# Designing a minibinder against an AMMECR1 domain-containing protein

The surface covered by this 64-residue minibinder combines an exposed strand edge, a hydrophobic patch, and charged helices and loops. It belongs to an AMMECR1 domain-containing protein from Parabasalia. All structures and effects on binding described here come from computer prediction, not from experiments.

Target sequence: MEATKLMCFVCFEALENKVTGCHKNIFRKQAPETDNRECPMFVTWKKNGNLRGCIGIFKEIPLWDGLQEYAVIAGTQDRRFSPIIKDELPKLDCGISLLHSFEPGNDVLDWTVGKHGIRLFIDGYSATYLPEVASEQGWTKEEALRSLARKAGYPREFGPSEYSKARIERYQSAKLHATWEEYEKAQQESAL

Starting binder: EEKYEGYWAVIYKGKKYYVFMVFLDEDDEDYFYVDIFDKDGDYYEVRIRKDEFDNDLDFEFVNQ

Co-folded model of the target and the binder:
């Protein structure tokens, strides 16, 4: 799974259509009709370098329709922020994160800090970290697992003596971002 | 705190946390999950209804 600029442009197009009332179909129509891939995803809007909206879902959903849907959800339904308005569009960066390569770990340590996100399962408790979490926090695997067990609500300290009671699922993310300027340039080039 | 400057803050049950991520409940799109953490490494996942976001007395976003 690779993230592409076209995917970011589909997000910009969907958001622009939503906030302006336009009906552009320049980039969405470039998505191959035979591309039936599904994946969980997050769409992130930044304005002048600052978070402006970010919503995702961990369910596998159709890639191209999902990008359109979550571009609008992240831009207009993130209640941390007011809905993005037309005048903000030129100041936006669009980021996407496509979650892929979900696989069971052989044990709770069977993942790579900085490469994998993880889902921990222990005694009916579960929780998930995105791939960048442990590396951004400066955690070892053991620290990340202890933290993730707490996040799941597990009532005891999760240390090495309890690892055999648990399992993980590891996964990766494909990320890319694009600016409004890149989107506008690509629109002009597509009109040729 | 400097370490957490890139995160949006929230007051949850009277205590300050930082928002890690927000995502939709796969089984009910009327609900968000909000993952939060504090400076001591305590993490929580809070399920909140989209239309009750501003009305939850135990859960308030602190604007930048």
């Amino acid at each position: 799974m690779e993230a592409t600029k076209l995917m970011c442009f589909v997000c910009f197009e969907a958001l622009e259509n939503k906030v302006t009332g336009c009906h552009k179909n320049i980039f969405r129509k470039q998505a191959p009709e035979t591309d039936n891939r599904e994946c969980p995803m997050f769409v992130t809007w930044k304005k002048n370098g600052n978070l402006r909206g970010c919503i995702g879902i961990f369910k596998e959903i159709p890639l191209w329709d999902g990008l359109q849907e979550y571009a609008v959800i992240a831009g207009t339904q993130d209640r941390r922020f007011s809905p993005i308005i037309k005048d903000e569009l030129p100041k936006l960066d669009c980021g996407i994160s496509l979650l892929h390569s979900f696989e069971p770990g052989n044990d709770v340590l069977d993942w790579t800090v900085g490469k994998h996100g993880i889902r921990l399962f222990i005694d009916g408790y579960s929780a998930t970290y995105l791939p960048e979490v442990a590396s951004e926090q400066g955690w070892t695997k053991e620290e990340a697992l202890r933290s993730l067990a707490r996040k799941a609500g597990y009532p005891r300290e999760f240390g090495p003596s309890e690892y055999s009671k648990a399992r993980i699922e590891r996964y990766q993310s494909a990320k890319l971002h694009a600016t409004w300027e890149e989107y506008e340039k690509a629109q002009q080039e597509s009109a040729l | 705190e400097e370490k957490y400057e890139g995160y949006w803050a929230v007051i949850y049950k009277g205590k300050k946390y930082y928002v890690f991520m927000v995502f939709l409940d796969e089984d009910d799109e009327d609900y968000f999950y909000v993952d939060i953490f504090d400076k001591d490494g305590d993490y929580y996942e809070v399920r909140i209804r989209k239309d009750e976001f501003d009305n939850d007395l135990d859960f308030e976003f602190v604007n930048q």

In the starting model, the binder's second strand pairs with the target backbone at G56 and lays side chains over target F42, I55, F58 and L130. Other parts of the binder reach target K151 and the loop holding R79 and R80. Each design below mutates the current lead, initially the starting binder, and is compared with it.

## 1. V19I

What happens when V19, in the binder's second strand, becomes isoleucine?

Result: V19I is predicted to be deleterious. The valine only grazes target R80, and with isoleucine the binder has no reliable placement. The extra carbon might disturb the strand, but so slight a contact does not explain the loss. The current lead stays.

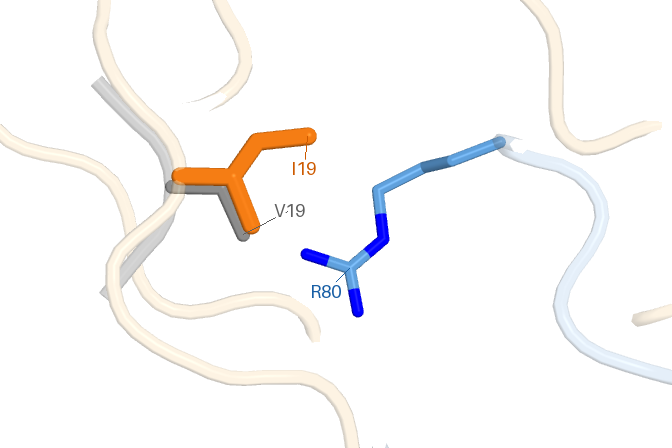
V19I near target R80, with the old side chain in gray, the new one in orange and target residues in blue. The close-ups each come from a single predicted structure, whose polar contacts are dashed; a bond that most other predictions lack is treated as absent in the text.

## 2. M21A, F32Y and D54F

How does the binder fare with M21A in strand 2, F32Y in strand 3 and D54F in a loop?

Result: The combination is predicted to be strongly deleterious and is dropped. In the current lead, M21 rests against target F42, F58 and L130, F32 against target I55, and D54 forms a salt bridge with target R79. The mutations shrink a hydrophobic side chain, add a hydroxyl near a nonpolar contact and remove a charge. Any of these could account for the uncertain docking that follows.

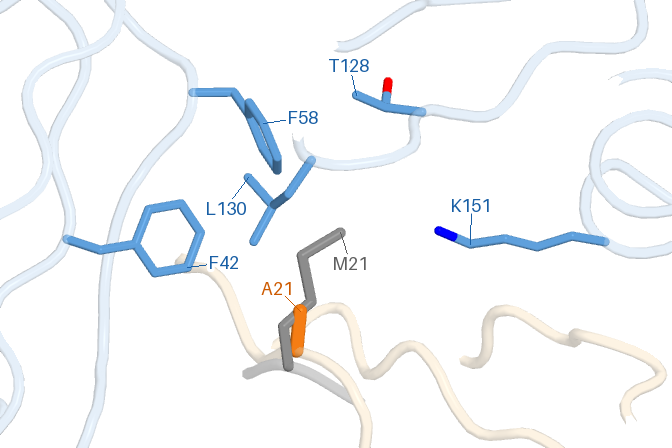
M21A laid onto the earlier design's pose, with target F42, F58, T128, L130 and K151.

## 3. Y43F

What is the effect of removing the hydroxyl from Y43, in strand 4?

Result: The predicted effect is neutral, so tyrosine stays. Phenylalanine still lies against target Y129, W139 and K151, and also meets Q137. Elsewhere, binder D42 gains contact with target R150, while binder V22 loses its backbone hydrogen bond to target G56. The ring seems to do most of the work at position 43.

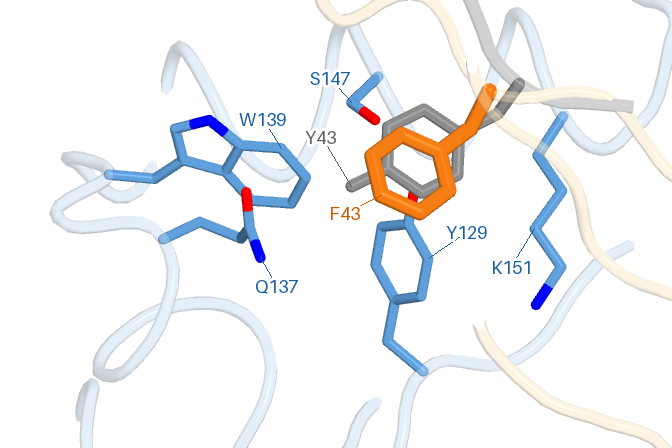
Y43F among target Y129, Q137, W139, S147 and K151.

## 4. Y7F

And what of the same substitution at Y7, in a binder loop?

Result: Here it is predicted to be deleterious, and it is not kept. Y7 just brushes target E136, and the phenylalanine version cannot be placed with confidence. A hydroxyl may suit an acidic neighbor better than a bare ring does, though the contact is thin evidence.

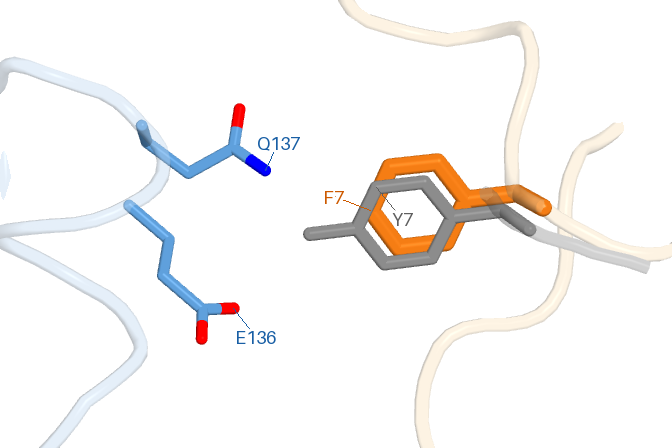
Y7F beside target E136 and Q137.

## 5. Y7Q and E26L

What follows from pairing two loop mutations, Y7Q and E26L?

Result: The prediction is strongly deleterious, leaving the current lead in place. Glutamine takes away the ring near target E136, and leucine removes an acid that lies against the positively charged target K59. No dependable complex emerges, and the two effects cannot be separated.

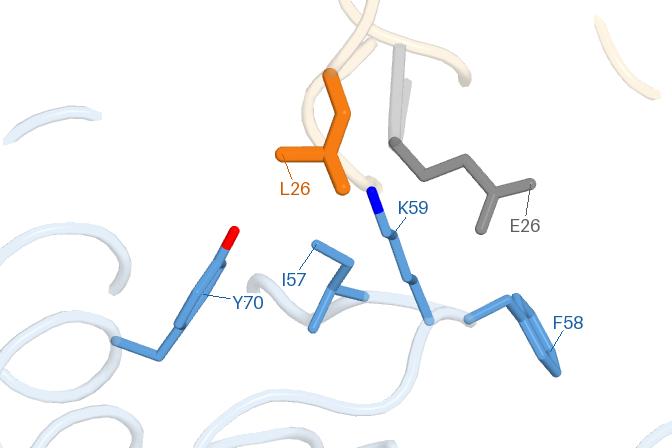
E26L with target I57, F58, K59 and Y70.

## 6. F23W

How does tryptophan compare with phenylalanine at position 23, in strand 2?

Result: F23W is predicted to be deleterious and is set aside. F23 sits against target F42, G56 and F58, right beside the paired backbones. With tryptophan the binding arrangement becomes uncertain, perhaps because the larger ring system crowds this junction.

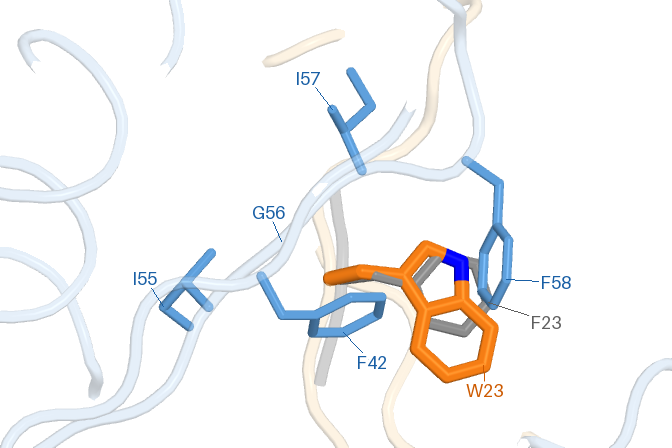
F23W with target F42, I55, G56, I57 and F58.

## 7. F61L

What changes when F61, in strand 5, becomes leucine?

Result: This mutation is predicted to be neutral and is not adopted. The phenylalanine leans on target R80, whereas leucine makes no consistent contact with the target. That peripheral interaction appears dispensable in this design.

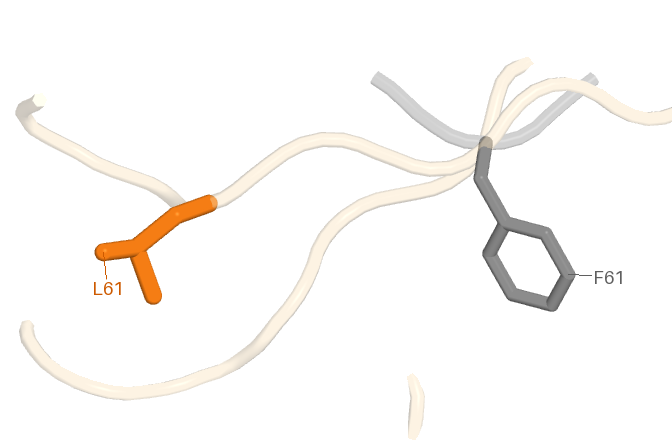
F61L with the old binder laid onto the new pose, and no target residue close enough to draw.

## 8. F20Y

What does adding a hydroxyl to F20, in strand 2, do?

Result: F20Y is predicted to be beneficial, and this design becomes the current lead. Phenylalanine touches target V133, while tyrosine touches both V133 and L130. The ring probably settles more fully onto these hydrophobic residues, with nearby target E132 offering a possible partner for the hydroxyl.

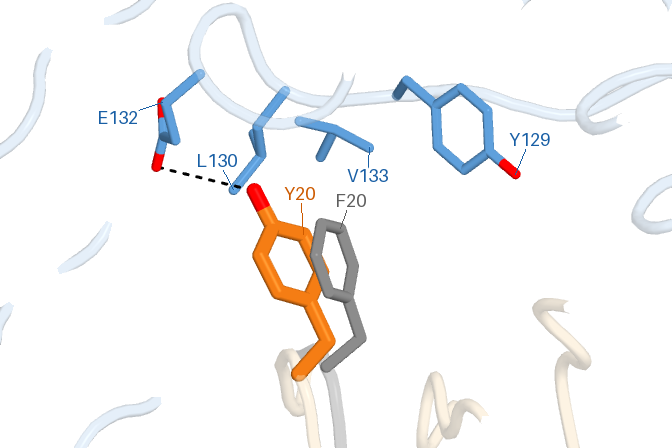
F20Y with target Y129, L130, E132 and V133.

## 9. D35Y and D54E

What comes of replacing two aspartates, with D35Y in strand 3 and D54E in a loop?

Result: Together they are predicted to be strongly deleterious, and neither is kept. D35 forms a salt bridge with target K151, and D54 with target R79. Tyrosine gives up the charge and adds bulk, while glutamate keeps the charge on a longer arm. The binder no longer docks convincingly. Losing the charge is the more obvious suspect, but the pair cannot establish that.

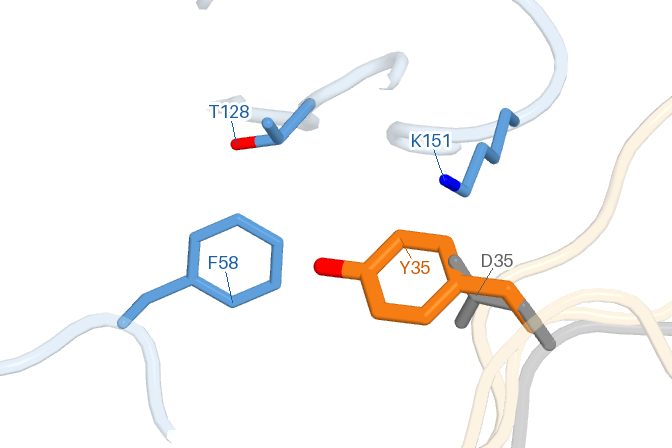
D35Y laid onto the earlier design's pose, with target F58, T128 and K151.

## 10. Y43D

How does an aspartate do in place of Y43?

Result: A strongly deleterious effect is predicted, so tyrosine remains. In the current lead, Y43 nestles among target Y129, V133, W139 and K151 and hydrogen bonds to Q137. Aspartate yields no trustworthy pose, despite the lysine nearby. Since phenylalanine is tolerated in design 3, this site seems to need a large, mostly nonpolar side chain.

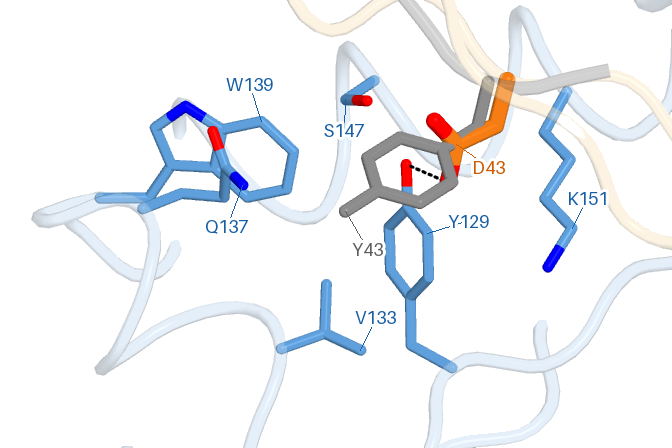
Y43D among target Y129, V133, Q137, W139, S147 and K151.

## 11. D35A

What if D35 alone is changed, to alanine?

Result: D35A is predicted to be strongly deleterious and is discarded. Alanine cannot form the salt bridge to target K151, and the binder's position becomes unclear. A small replacement fares poorly, as does the design with a bulky one, which points to the missing carboxylate as the shared problem.

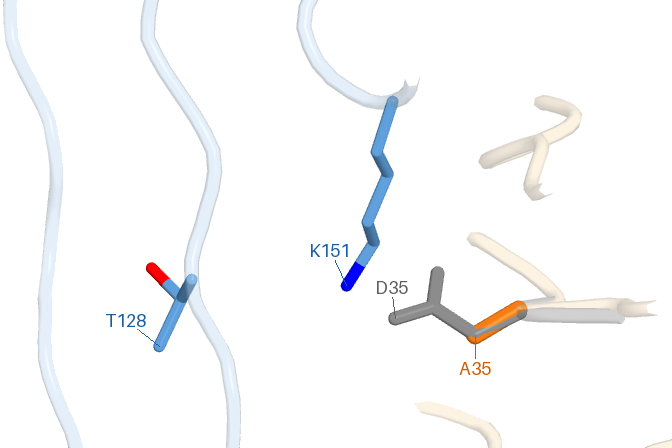
D35A laid onto the earlier design's pose, with target T128 and K151.

## 12. W8F and F23A

What happens when two aromatic residues shrink, through W8F in a loop and F23A in strand 2?

Result: The pair is predicted to be beneficial, and both mutations enter the current lead. F8 keeps the tryptophan's contact with target R80 but not with F81. A23 still meets target F42 and F58, though no longer G56. Binder F53 also shifts from target R79 to R80, and binder L24 loses touch with target I57.

Relief of crowding at position 23 would fit the F23W result, but neither mutation is tested alone, so neither can take the credit.

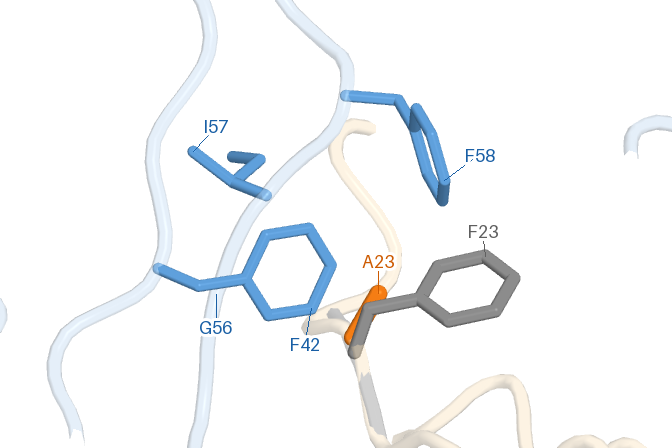
F23A with target F42, G56, I57 and F58.

## 13. M21F

How does the binder respond to phenylalanine in place of M21, in strand 2?

Result: The prediction is beneficial, and F21 is carried forward. Its target neighbors are the same as the methionine's: F42, F58 and L130. The gain may come from a closer fit, with a rigid aromatic ring filling this hydrophobic patch better than a flexible chain.

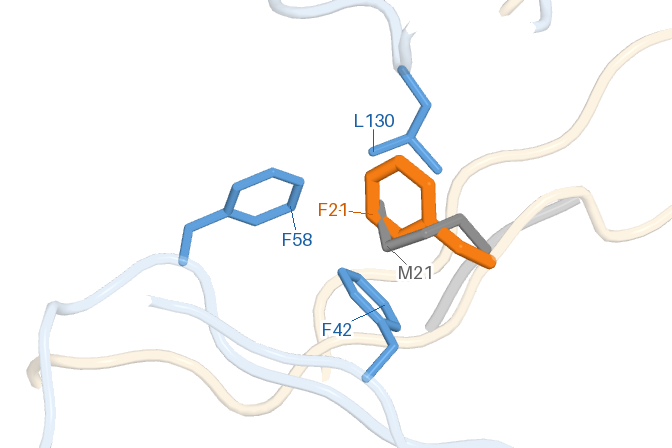
M21F against target F42, F58 and L130.

## 14. E5S

What is the effect of serine at E5, in a loop near the binder's N-terminus?

Result: E5S is predicted to be strongly deleterious, and the current lead is unchanged. E5 has no lasting contact with the target, yet the serine version lacks a well-defined binding position. The contacts do not explain this.

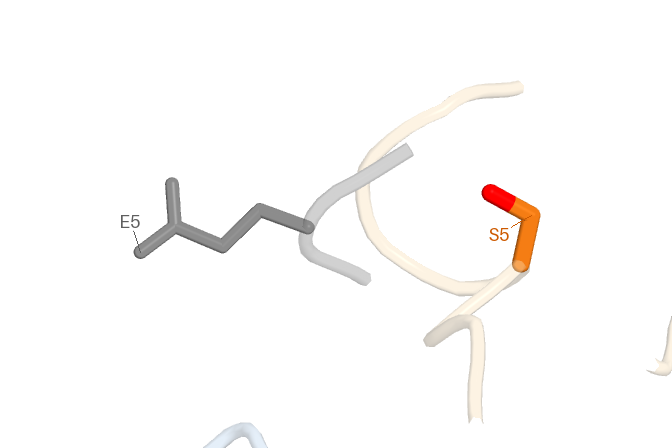
E5S laid onto the earlier design's pose, with no target residue close enough to draw.

## 15. L57A

What does trimming the loop residue L57 to alanine do?

Result: It is predicted to be neutral, so leucine stays. Neither side chain engages the target consistently, which fits a position that contributes little to the interface.

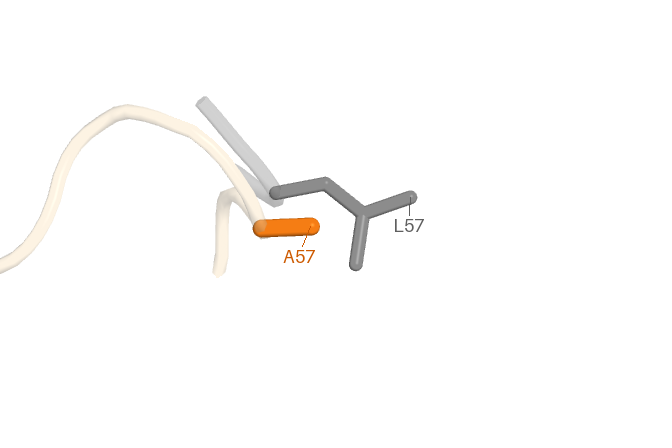
L57A, with no target residue close enough to draw.

## 16. E5S, Y44L and L57A

What happens when E5S and L57A are combined with Y44L, in strand 4?

Result: This combination is predicted to be beneficial, and all three mutations join the current lead. Y44 only skims target K151, and none of the new residues holds a contact with the target, so the interface offers no explanation. Y44L is the new ingredient, but it is never tested alone. Compared with design 14, this shows how much a mutation's predicted effect can depend on its company.

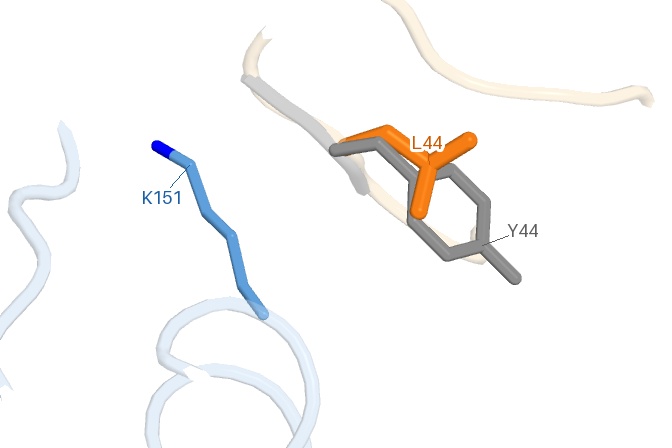
Y44L near target K151.

## 17. Y20F, D51N and F61Y

How do Y20F in strand 2, D51N in a loop and F61Y in strand 5 act together?

Result: They are predicted to be strongly deleterious and are not retained. In the current lead, Y20 lies against target L130 and V133 and hydrogen bonds to E132, a bond phenylalanine cannot make. D51 has a backbone hydrogen bond with target R79, and F61 rests on target R79 and R80. The mutant gives no credible docking. Undoing F20Y plausibly contributes, but losing an acid near the arginines or adding a hydroxyl at position 61 could also matter.

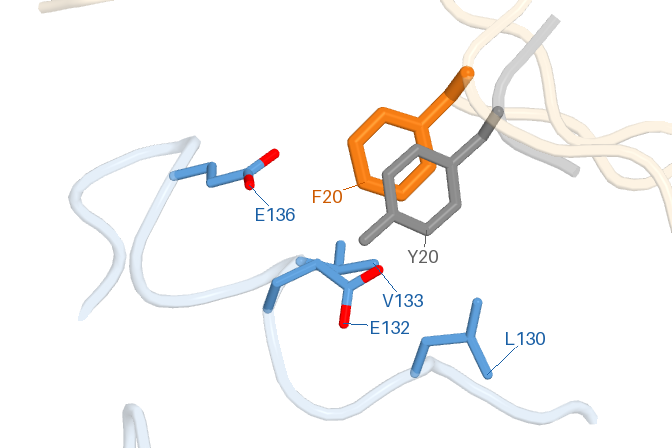
Y20F with target L130, E132, V133 and E136.

## What this target favors

The best design overall is design 16, carrying E5S, W8F, F20Y, M21F, F23A, Y44L and L57A. It is predicted to be a large improvement on the starting binder, with a confidently modelled interface.

Final binder: EEKYSGYFAVIYKGKKYYVYFVALDEDDEDYFYVDIFDKDGDYLEVRIRKDEFDNDADFEFVNQ

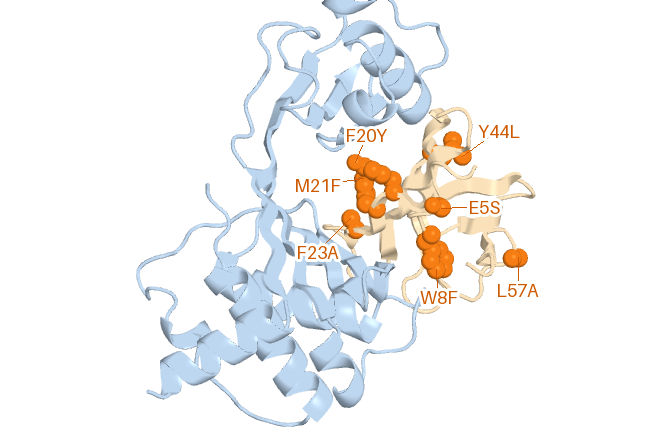
The final complex, with the target in pale blue, the binder in pale orange and the side chains that differ from the start as orange spheres.

The predictions favor an interface built on the binder's second strand, where V22 and L24 pair with the target backbone at G56. Along that strand they prefer phenylalanine at 21 against target F42, F58 and L130, and tyrosine at 20, which covers target L130 and V133 and hydrogen bonds to E132. Alanine suffices at 23, at least alongside F8.

Beyond the strand, they favor an aromatic ring at 43 against target Y129, W139 and K151, an aspartate at 35 facing target K151, and tyrosine at 7, which hydrogen bonds to target E136 in the final model. Binder D42 and D54 form salt bridges with target R150 and R79, and binder F8, F53 and F61 lie along the target's arginine loop. The individual value of these outer contacts is less certain, and F61 appears replaceable.

The predictions argue against removing the acid at 35, putting aspartate at 43, enlarging 23 to tryptophan, or making the seemingly mild changes V19I and Y7F. Positions away from the interface can also sway the predicted outcome, so mutations there are best judged in the full sequence that will carry them.